The target is a hydrogenase maturation protease from Pseudomonadota.

Target sequence: MTTLVLGIGNTLLSDEGVGVHVISQLQALGNLPDNVTLMDGGTLSFILAGSIEDAENLIVIDAADLQCAPGTVQTFIGEDMDRFLGANRKFSVHEVGLLDLMAVAHLAGHLPVRRALIGIQPHLLDWGDAPSPAVAAAIPQACNMALNLIGEWQ

Starting minibinder sequence: MKEKFLESLKEAYEKVKDDQEEARKFLESNEDELREFYDDDDDDEDGFEGYIDELENNPSAVLAVIFMLLKGRFPEEGEEAISEIWESIANQ

A model of the two together, with the target as the first chain:
């Protein structure tokens, strides 16, 4: 049984990179179960399709439009994640997206049984290599929420 | 239109999912488009050939390649297919 914790986003675009920053902080903390893989997804790629499909449990950490104050963190589990992503999807033919990889996993019959999105409301999506203050302050909370899910799914 | 998209996707995947030789032929036949997704800044000593080797050994990645190439060729049908897949997942 494997848990994949996937942080995505572009760290050169301020709050867009928050998912990757959460992964970095989780890596620095260490002491995770052997069946947990932390992954910096950066710009997503085809190779991640296998990683997603091989995982029984998937935790995605990403900036998300929660329609809340910047730095708000919300967790969407299972069908709630599916509905949130479906309702907020953006279509692209030039880049591999999370929706593309999850759709592919579904078509292959290997969509992770347990799956969740930890969404963090961004403030600033302009050029910048650091999160805004509100989003940076949310990173520890997002880490704790990820650790709780990891523990619950053992 | 989306029916043909999904049918084409399924047919292509069934050909390659258990046949590495067919997967390699498919990837090589679409090399020019596939290079648009490859990051040349990678330090991998095998470069693009190594990228192909990794993909052909990963049926899930090959399915993702087929999906994205079809989306690029048929963007309206791809959008409809994605919407239908996600409605199926989300509204169970």
């Amino acid at each position: 049984m494997t848990t994949l914790v996937l942080g995505i986003g572009n760290t050169l675009l301020s709050d867009e990179g928050v998912g990757v920053h959460v992964i970095s902080q989780l890596q620095a903390l260490g002491n995770l179960p052997d069946n947990v893989t932390l992954m910096d997804g950066g710009t997503l790629s085809f190779i991640l399709a296998g990683s997603i499909e091989d995982a029984e449990n998937l935790i995605v950490i990403d900036a998300a439009d929660l329609q809340c104050a910047p730095g708000t963190v919300q967790t969407f589990i299972g069908e709630d994640m599916d509905r949130f992503l479906g309702a907020n999807r953006k279509f692209s033919v030039h880049e591999v997206g999370l929706l593309d990889l999850m759709a592919v996993a579904h078509l292959a019959g290997h969509l992770p049984v347990r799956r969740a999105l930890i969404g963090i409301q961004p403030h600033l999506l302009d050029w910048g290599d650091a999160p805004s203050p509100a989003v940076a302050a949310a990173i520890p909370q997002a880490c704790n929420m990820a650790l709780n899910l990891i523990g619950e799914w053992q | 239109m989306k029916e043909k998209f999904l049918e084409s996707l399924k047919e292509a995947y069934e050909k390659v999912k258990d046949d590495q030789e067919e997967a390699r032929k498919f990837l090589e036949s679409n090399e020019d488009e596939l290079r648009e997704f490859y990051d040349d800044d990678d330090d991998d000593e095998d470069g693009f050939e190594g990228y192909i080797d990794e993909l052909e050994n990963n049926p899930s990645a090959v399915l993702a390649v087929i999906f994205m190439l079809l989306k690029g060729r048929f963007p309206e049908e791809g959008e409809e297919a994605i919407s239908e897949i996600w409605e199926s997942i989300a509204n169970q």

Every structure and binding outcome here is a computed prediction, not a measurement.

Does the binder become a better one with L9E in helix 1 and Y51I in helix 3, where the original residues just graze target L107 and F46, respectively? No, the two designs are predicted to be on par. Binder E9 still grazes its partner and I51 makes no lasting contact, so both positions seem peripheral. The starting sequence remains the template, the best design so far and the basis for the next.

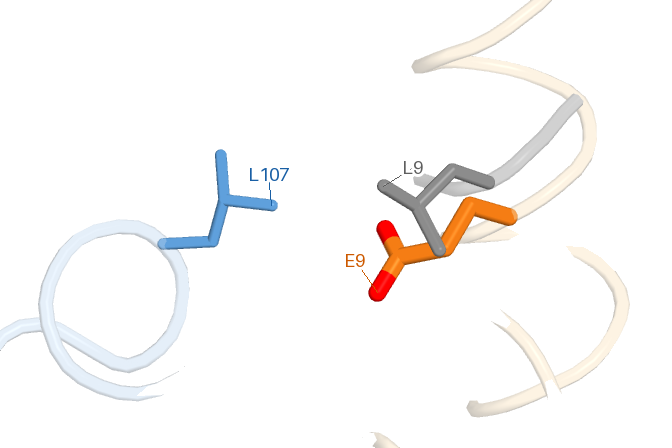
L9E beside target L107, with the old side chain gray, the new one orange and the target blue. The close-ups each come from a single predicted structure, whose polar contacts are dashed; the text follows the consensus of the predictions, so the two can differ.

Binder M68, in helix 4, rests against target F46, V96 and D100, while P75, in helix 5, meets target F91. Would you expect M68A with P75L to help engagement? No, the pair is predicted to hinder it. Alanine reaches only F46, and leucine merely brushes target F91 and V93. Lost packing at either position could be responsible.

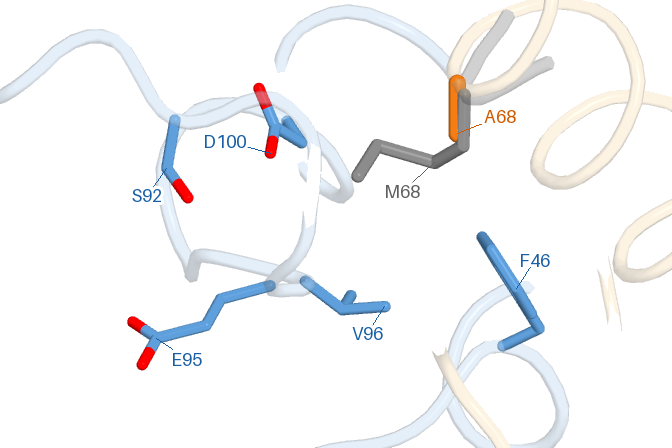
M68A with target F46, S92, E95, V96 and D100.

Is it bad news to combine E54K, in helix 3 against target I47, with V65L, in helix 4 against target F46? Yes, predicted binding suffers. Both new residues keep their partners, but target I47 trades binder L55 and A61 for Y51, suggesting that the local fit is disturbed.

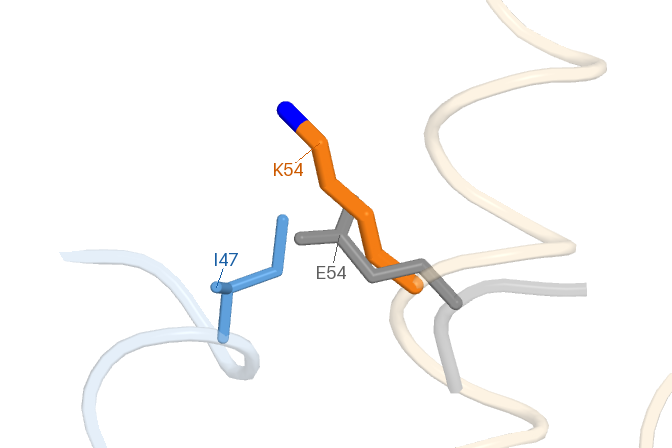
E54K beside target I47.

In helix 5, binder I82 skims target R89, D100 and A103, and I89 lies against target D82, H106 and L111. Is binding gained or reduced with I82R and I89Y? Reduced, in the prediction. The arginine forms a salt bridge with D100, and the tyrosine gives up D82 but hydrogen-bonds to target R115. However, the arginine sits near the like charge of target R89, and binder K71 loses its contacts with target F91 and S92. These costs may outweigh the new bonds.

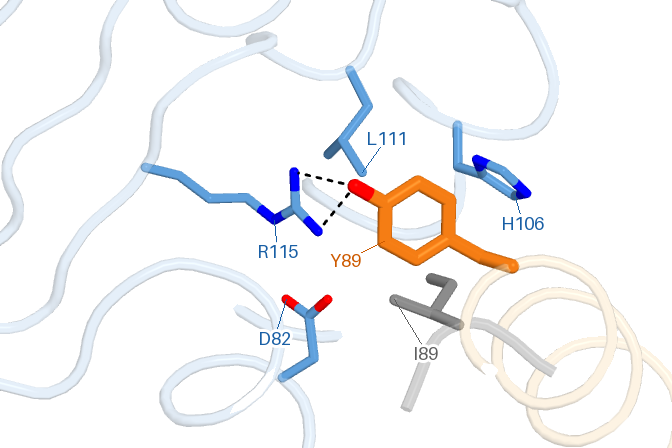
I89Y with target D82, H106, L111 and R115.

Binder A64 and V65, in helix 4, both touch target F46, and A64 also meets target V104. Would swapping them, as A64V and V65A, mature affinity? No, predicted affinity stays about flat. Both positions keep their partners and the new valine adds target L101, so the swap may simply redistribute hydrophobic bulk.

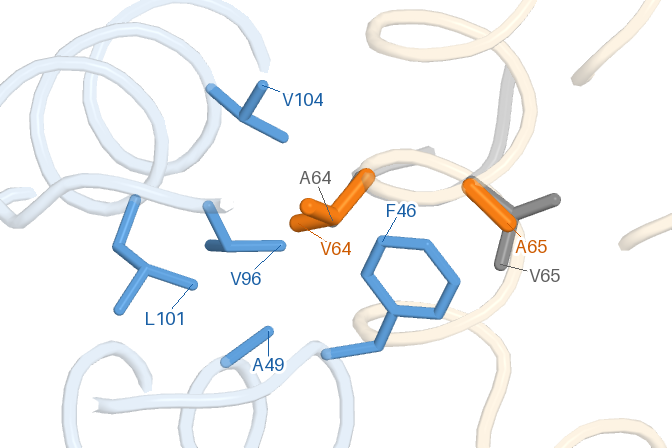
A64V and V65A with target F46, A49, V96, L101 and V104.

Do E54Q, against target I47, and I82V, lightly touching target R89, D100 and A103, compromise recognition? No, modelled recognition is essentially unaffected. Glutamine keeps the I47 contact, and valine grazes only R89. The charge at binder position 54 appears dispensable, at least in this pairing.

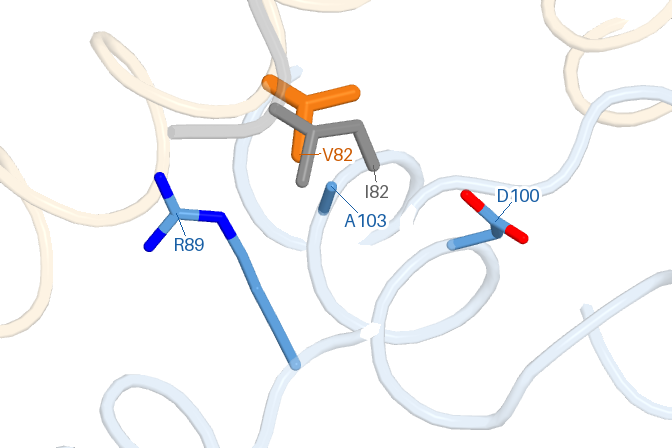
I82V with target R89, D100 and A103.

Binder E79, in helix 5, leans on target F91, while I89 meets target D82, H106 and L111. Is a design with E79L and I89Y a better binder than the template? No, it is predicted to be poorer. Leucine retains F91, but this time the tyrosine finds no stable contact. Both designs containing it have fared worse, hinting that the ring fits poorly, though neither tests it alone.

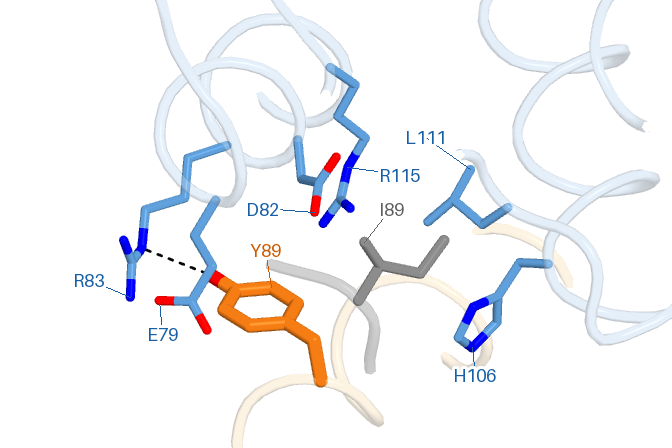
I89Y with target E79, D82, R83, H106, L111 and R115.

In helix 4, binder S60 touches target A49 and hydrogen-bonds to target E53, and L63 covers target V104 and A108. Should S60H with L63V help the binder engage? No, computed engagement weakens. Histidine preserves the hydrogen bond and adds target G50, but the shorter valine loses A108, and binder A64 parts from V104. Thinner coverage of this hydrophobic patch is a plausible cause.

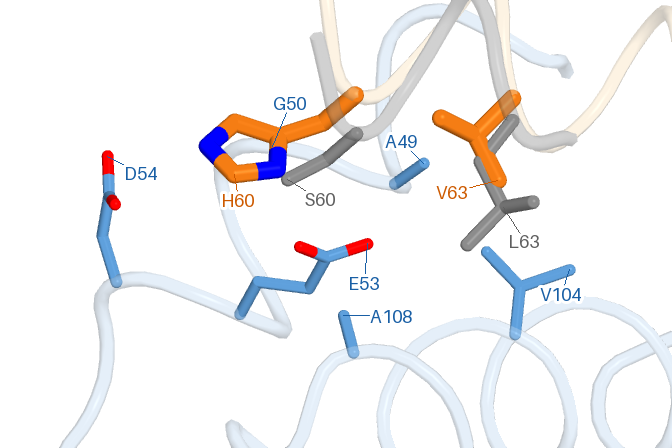
S60H and L63V with target A49, G50, E53, D54, V104 and A108.

Back in helix 5, binder I82 only skims target R89, D100 and A103, and A90 hardly reaches target D82 and R83. Are I82L and A90I bad news for binding? No, good news: predicted binding rises, and this design becomes the template. The leucine lightly touches target F91, L99, D100 and A103, while the isoleucine settles against D82 and R83. Even charged residues offer carbon atoms to pack against, which may explain the gain, although either replacement could contribute.

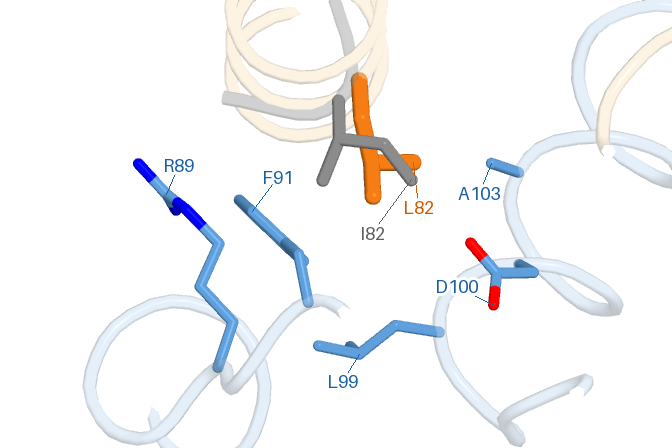
I82L with target R89, F91, L99, D100 and A103.

Binder N58, in a loop, hydrogen-bonds to the backbone of target I47, and I89 still meets target D82, H106 and L111. Is binding gained or reduced with N58H and I89V? Neither; the prediction is about the same, and the template stays. Histidine exchanges the bond for contact with target G50. Valine keeps the isoleucine's partners, perhaps because both branch close to the backbone.

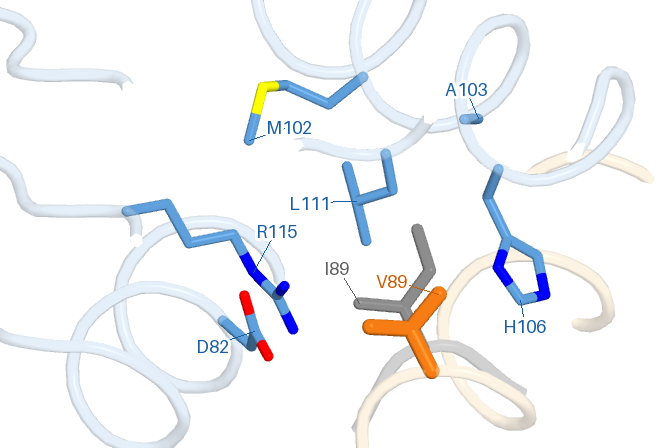
I89V with target D82, M102, A103, H106, L111 and R115.

Binder F37, in helix 2, spans target F46, H94, E95 and V96, and V65 also touches F46. Would F37V with V65W count as affinity maturation? No, predicted affinity erodes sharply. Both new residues contact only F46, and binder M68 loses target V96 and D100. The valine probably cannot reach the target loop, while the tryptophan may crowd its neighbours.

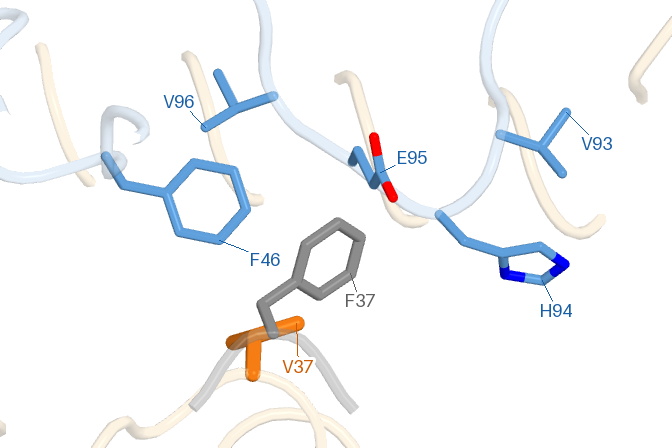
F37V with target F46, V93, H94, E95 and V96.

Binder W86, in helix 5, nestles among target D82, L85, L99 and M102 and hydrogen-bonds to the L99 backbone. Does W86R, together with V65M beside target F46, compromise recognition? Yes, severely, according to the prediction. Methionine keeps F46, but arginine touches only target D82 and G86. A charged, flexible side chain is likely a poor substitute for the broad ring in this largely hydrophobic pocket.

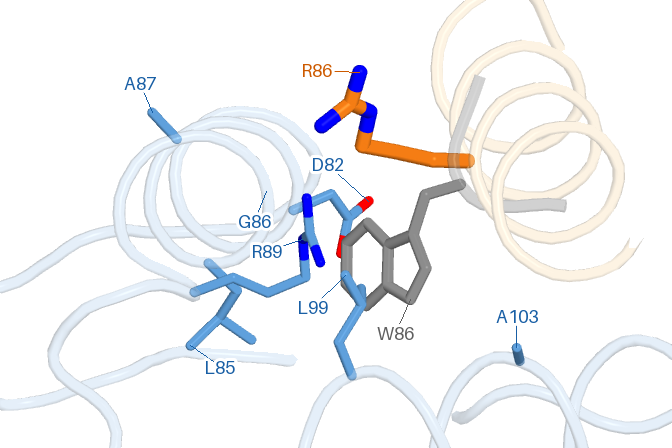
W86R with target D82, L85, G86, A87, R89, L99 and A103.

Do we get a better binder from A61T, in helix 4 against target F46, and I85Q, in helix 5 against target A103 and L107? No, a far poorer one is predicted. Threonine retains F46, but glutamine holds only L107, and binder A64 loses F46. Both replacements bring polar groups to nonpolar surfaces, where shedding water may cost more than it repays.

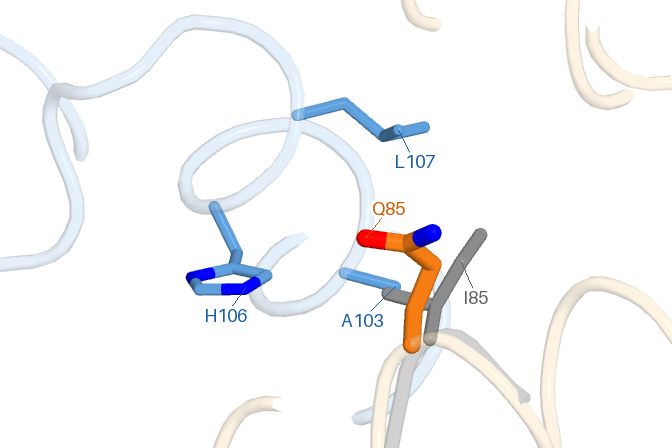
I85Q with target A103, H106 and L107.

Binder S29, in helix 2, has no regular partner, and in this template L63 rests only on target V104. Would you expect S29E and L63Y to help engagement? Yes, they are predicted to help, and both enter the template. Binder E29 stays off the interface, whereas the tyrosine spreads across target V104, L107 and A108. Broader hydrophobic coverage is the likelier explanation, though the two replacements are not tested separately.

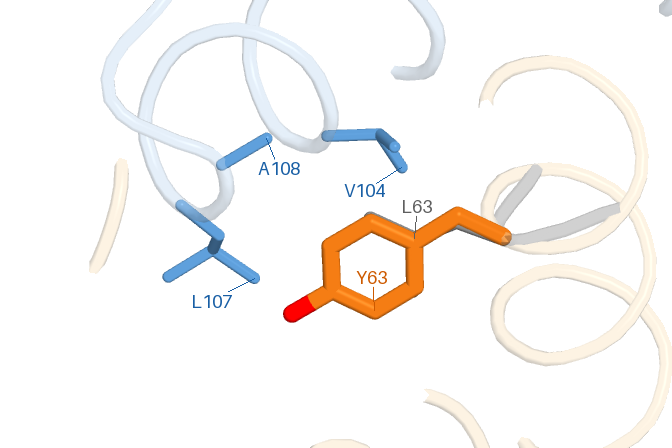
L63Y with target V104, L107 and A108.

Is there bad news in I85M, against target A103 and L107, combined with Q92L, where the binder's tail brushes target R115? Yes, predicted binding suffers greatly. Methionine keeps both partners and adds target H106, while leucine makes no lasting contact, which hardly explains so large a drop. The cost may be indirect, since binder N58 and W86 both lose their hydrogen bonds to the target backbone.

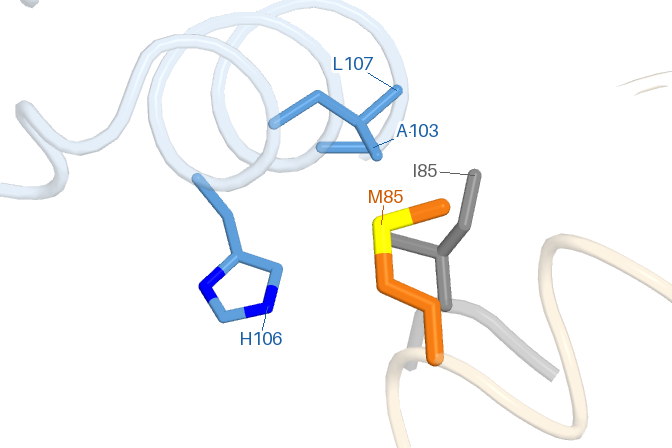
I85M with target A103, H106 and L107.

Recall that binder F37 lies across target F46 and the H94 to V96 stretch, and I89 against target D82, H106 and L111. Is binding gained or reduced with F37W and I89L? Much reduced, as modelled. Tryptophan keeps F46 and hydrogen-bonds to the H94 backbone but gives up packing on that loop, and leucine loses D82. Binder W86 and S88 also lose hydrogen bonds. Shape seems to matter here as well as hydrophobicity.

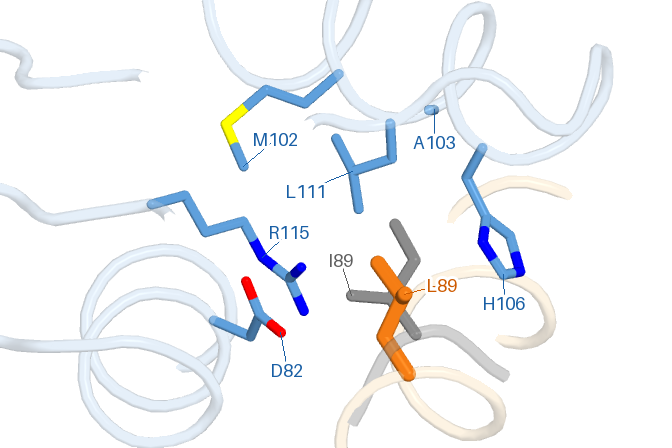
I89L with target D82, M102, A103, H106, L111 and R115.

Does F37K, at that same contact with target F46 and the loop, compromise recognition when joined by L55Y, in helix 3 against target I47? Yes, predicted recognition is badly compromised. Neither new residue keeps a stable contact, and binder N58, S60 and A61 each lose an interaction, suggesting that this side of the interface loosens.

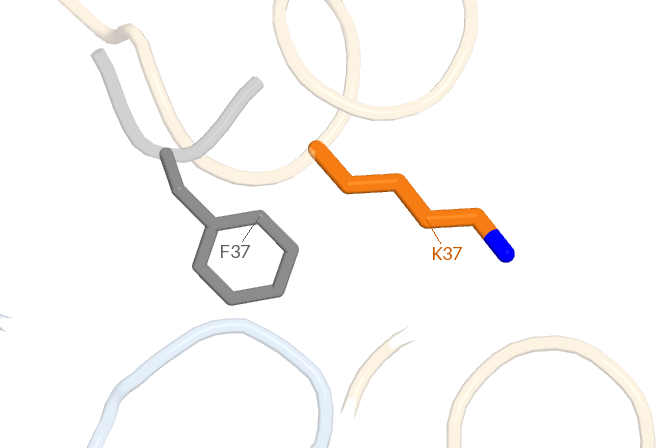
F37K, with the old binder laid onto the new pose and no target residue near enough to draw.

The best design overall carries S29E, L63Y, I82L and A90I. It is predicted to bind far better than the starting design, and its interface is modelled with confidence.

Final sequence: MKEKFLESLKEAYEKVKDDQEEARKFLEENEDELREFYDDDDDDEDGFEGYIDELENNPSAVYAVIFMLLKGRFPEEGEEALSEIWESIINQ

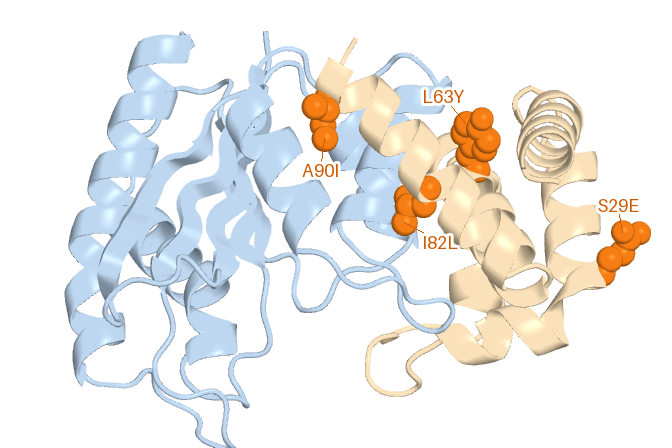
The final complex, with the target pale blue, the binder pale orange and the side chains that differ from the start as orange spheres.

So what does this target want? The predictions favor broad, closely fitted hydrophobic contact. Binder F37, A61, A64, V65 and M68 gather around target F46, with phenylalanine at 37 and a long side chain at 68 also reaching the loop around target V96. In helix 5, they favor tryptophan at 86, isoleucine at 85, and isoleucine or valine at 89. Polar links accompany this packing, including binder S60 to target E53 and binder K71 to target D100. The predicted gains come with tyrosine at 63, leucine at 82 and isoleucine at 90, while binder positions 9 and 51 appear tolerant.

Because the replacements come in pairs, blame for any single one is an inference. Still, the predictions argue against replacing binder F37 or W86, shortening 63 or 68, putting arginine at 82, or adding polar groups at 61 and 85. Even designs with conservative replacements such as I85M and I89L fare badly, so the favored approach is to preserve the shapes in the core and extend packing at its edges.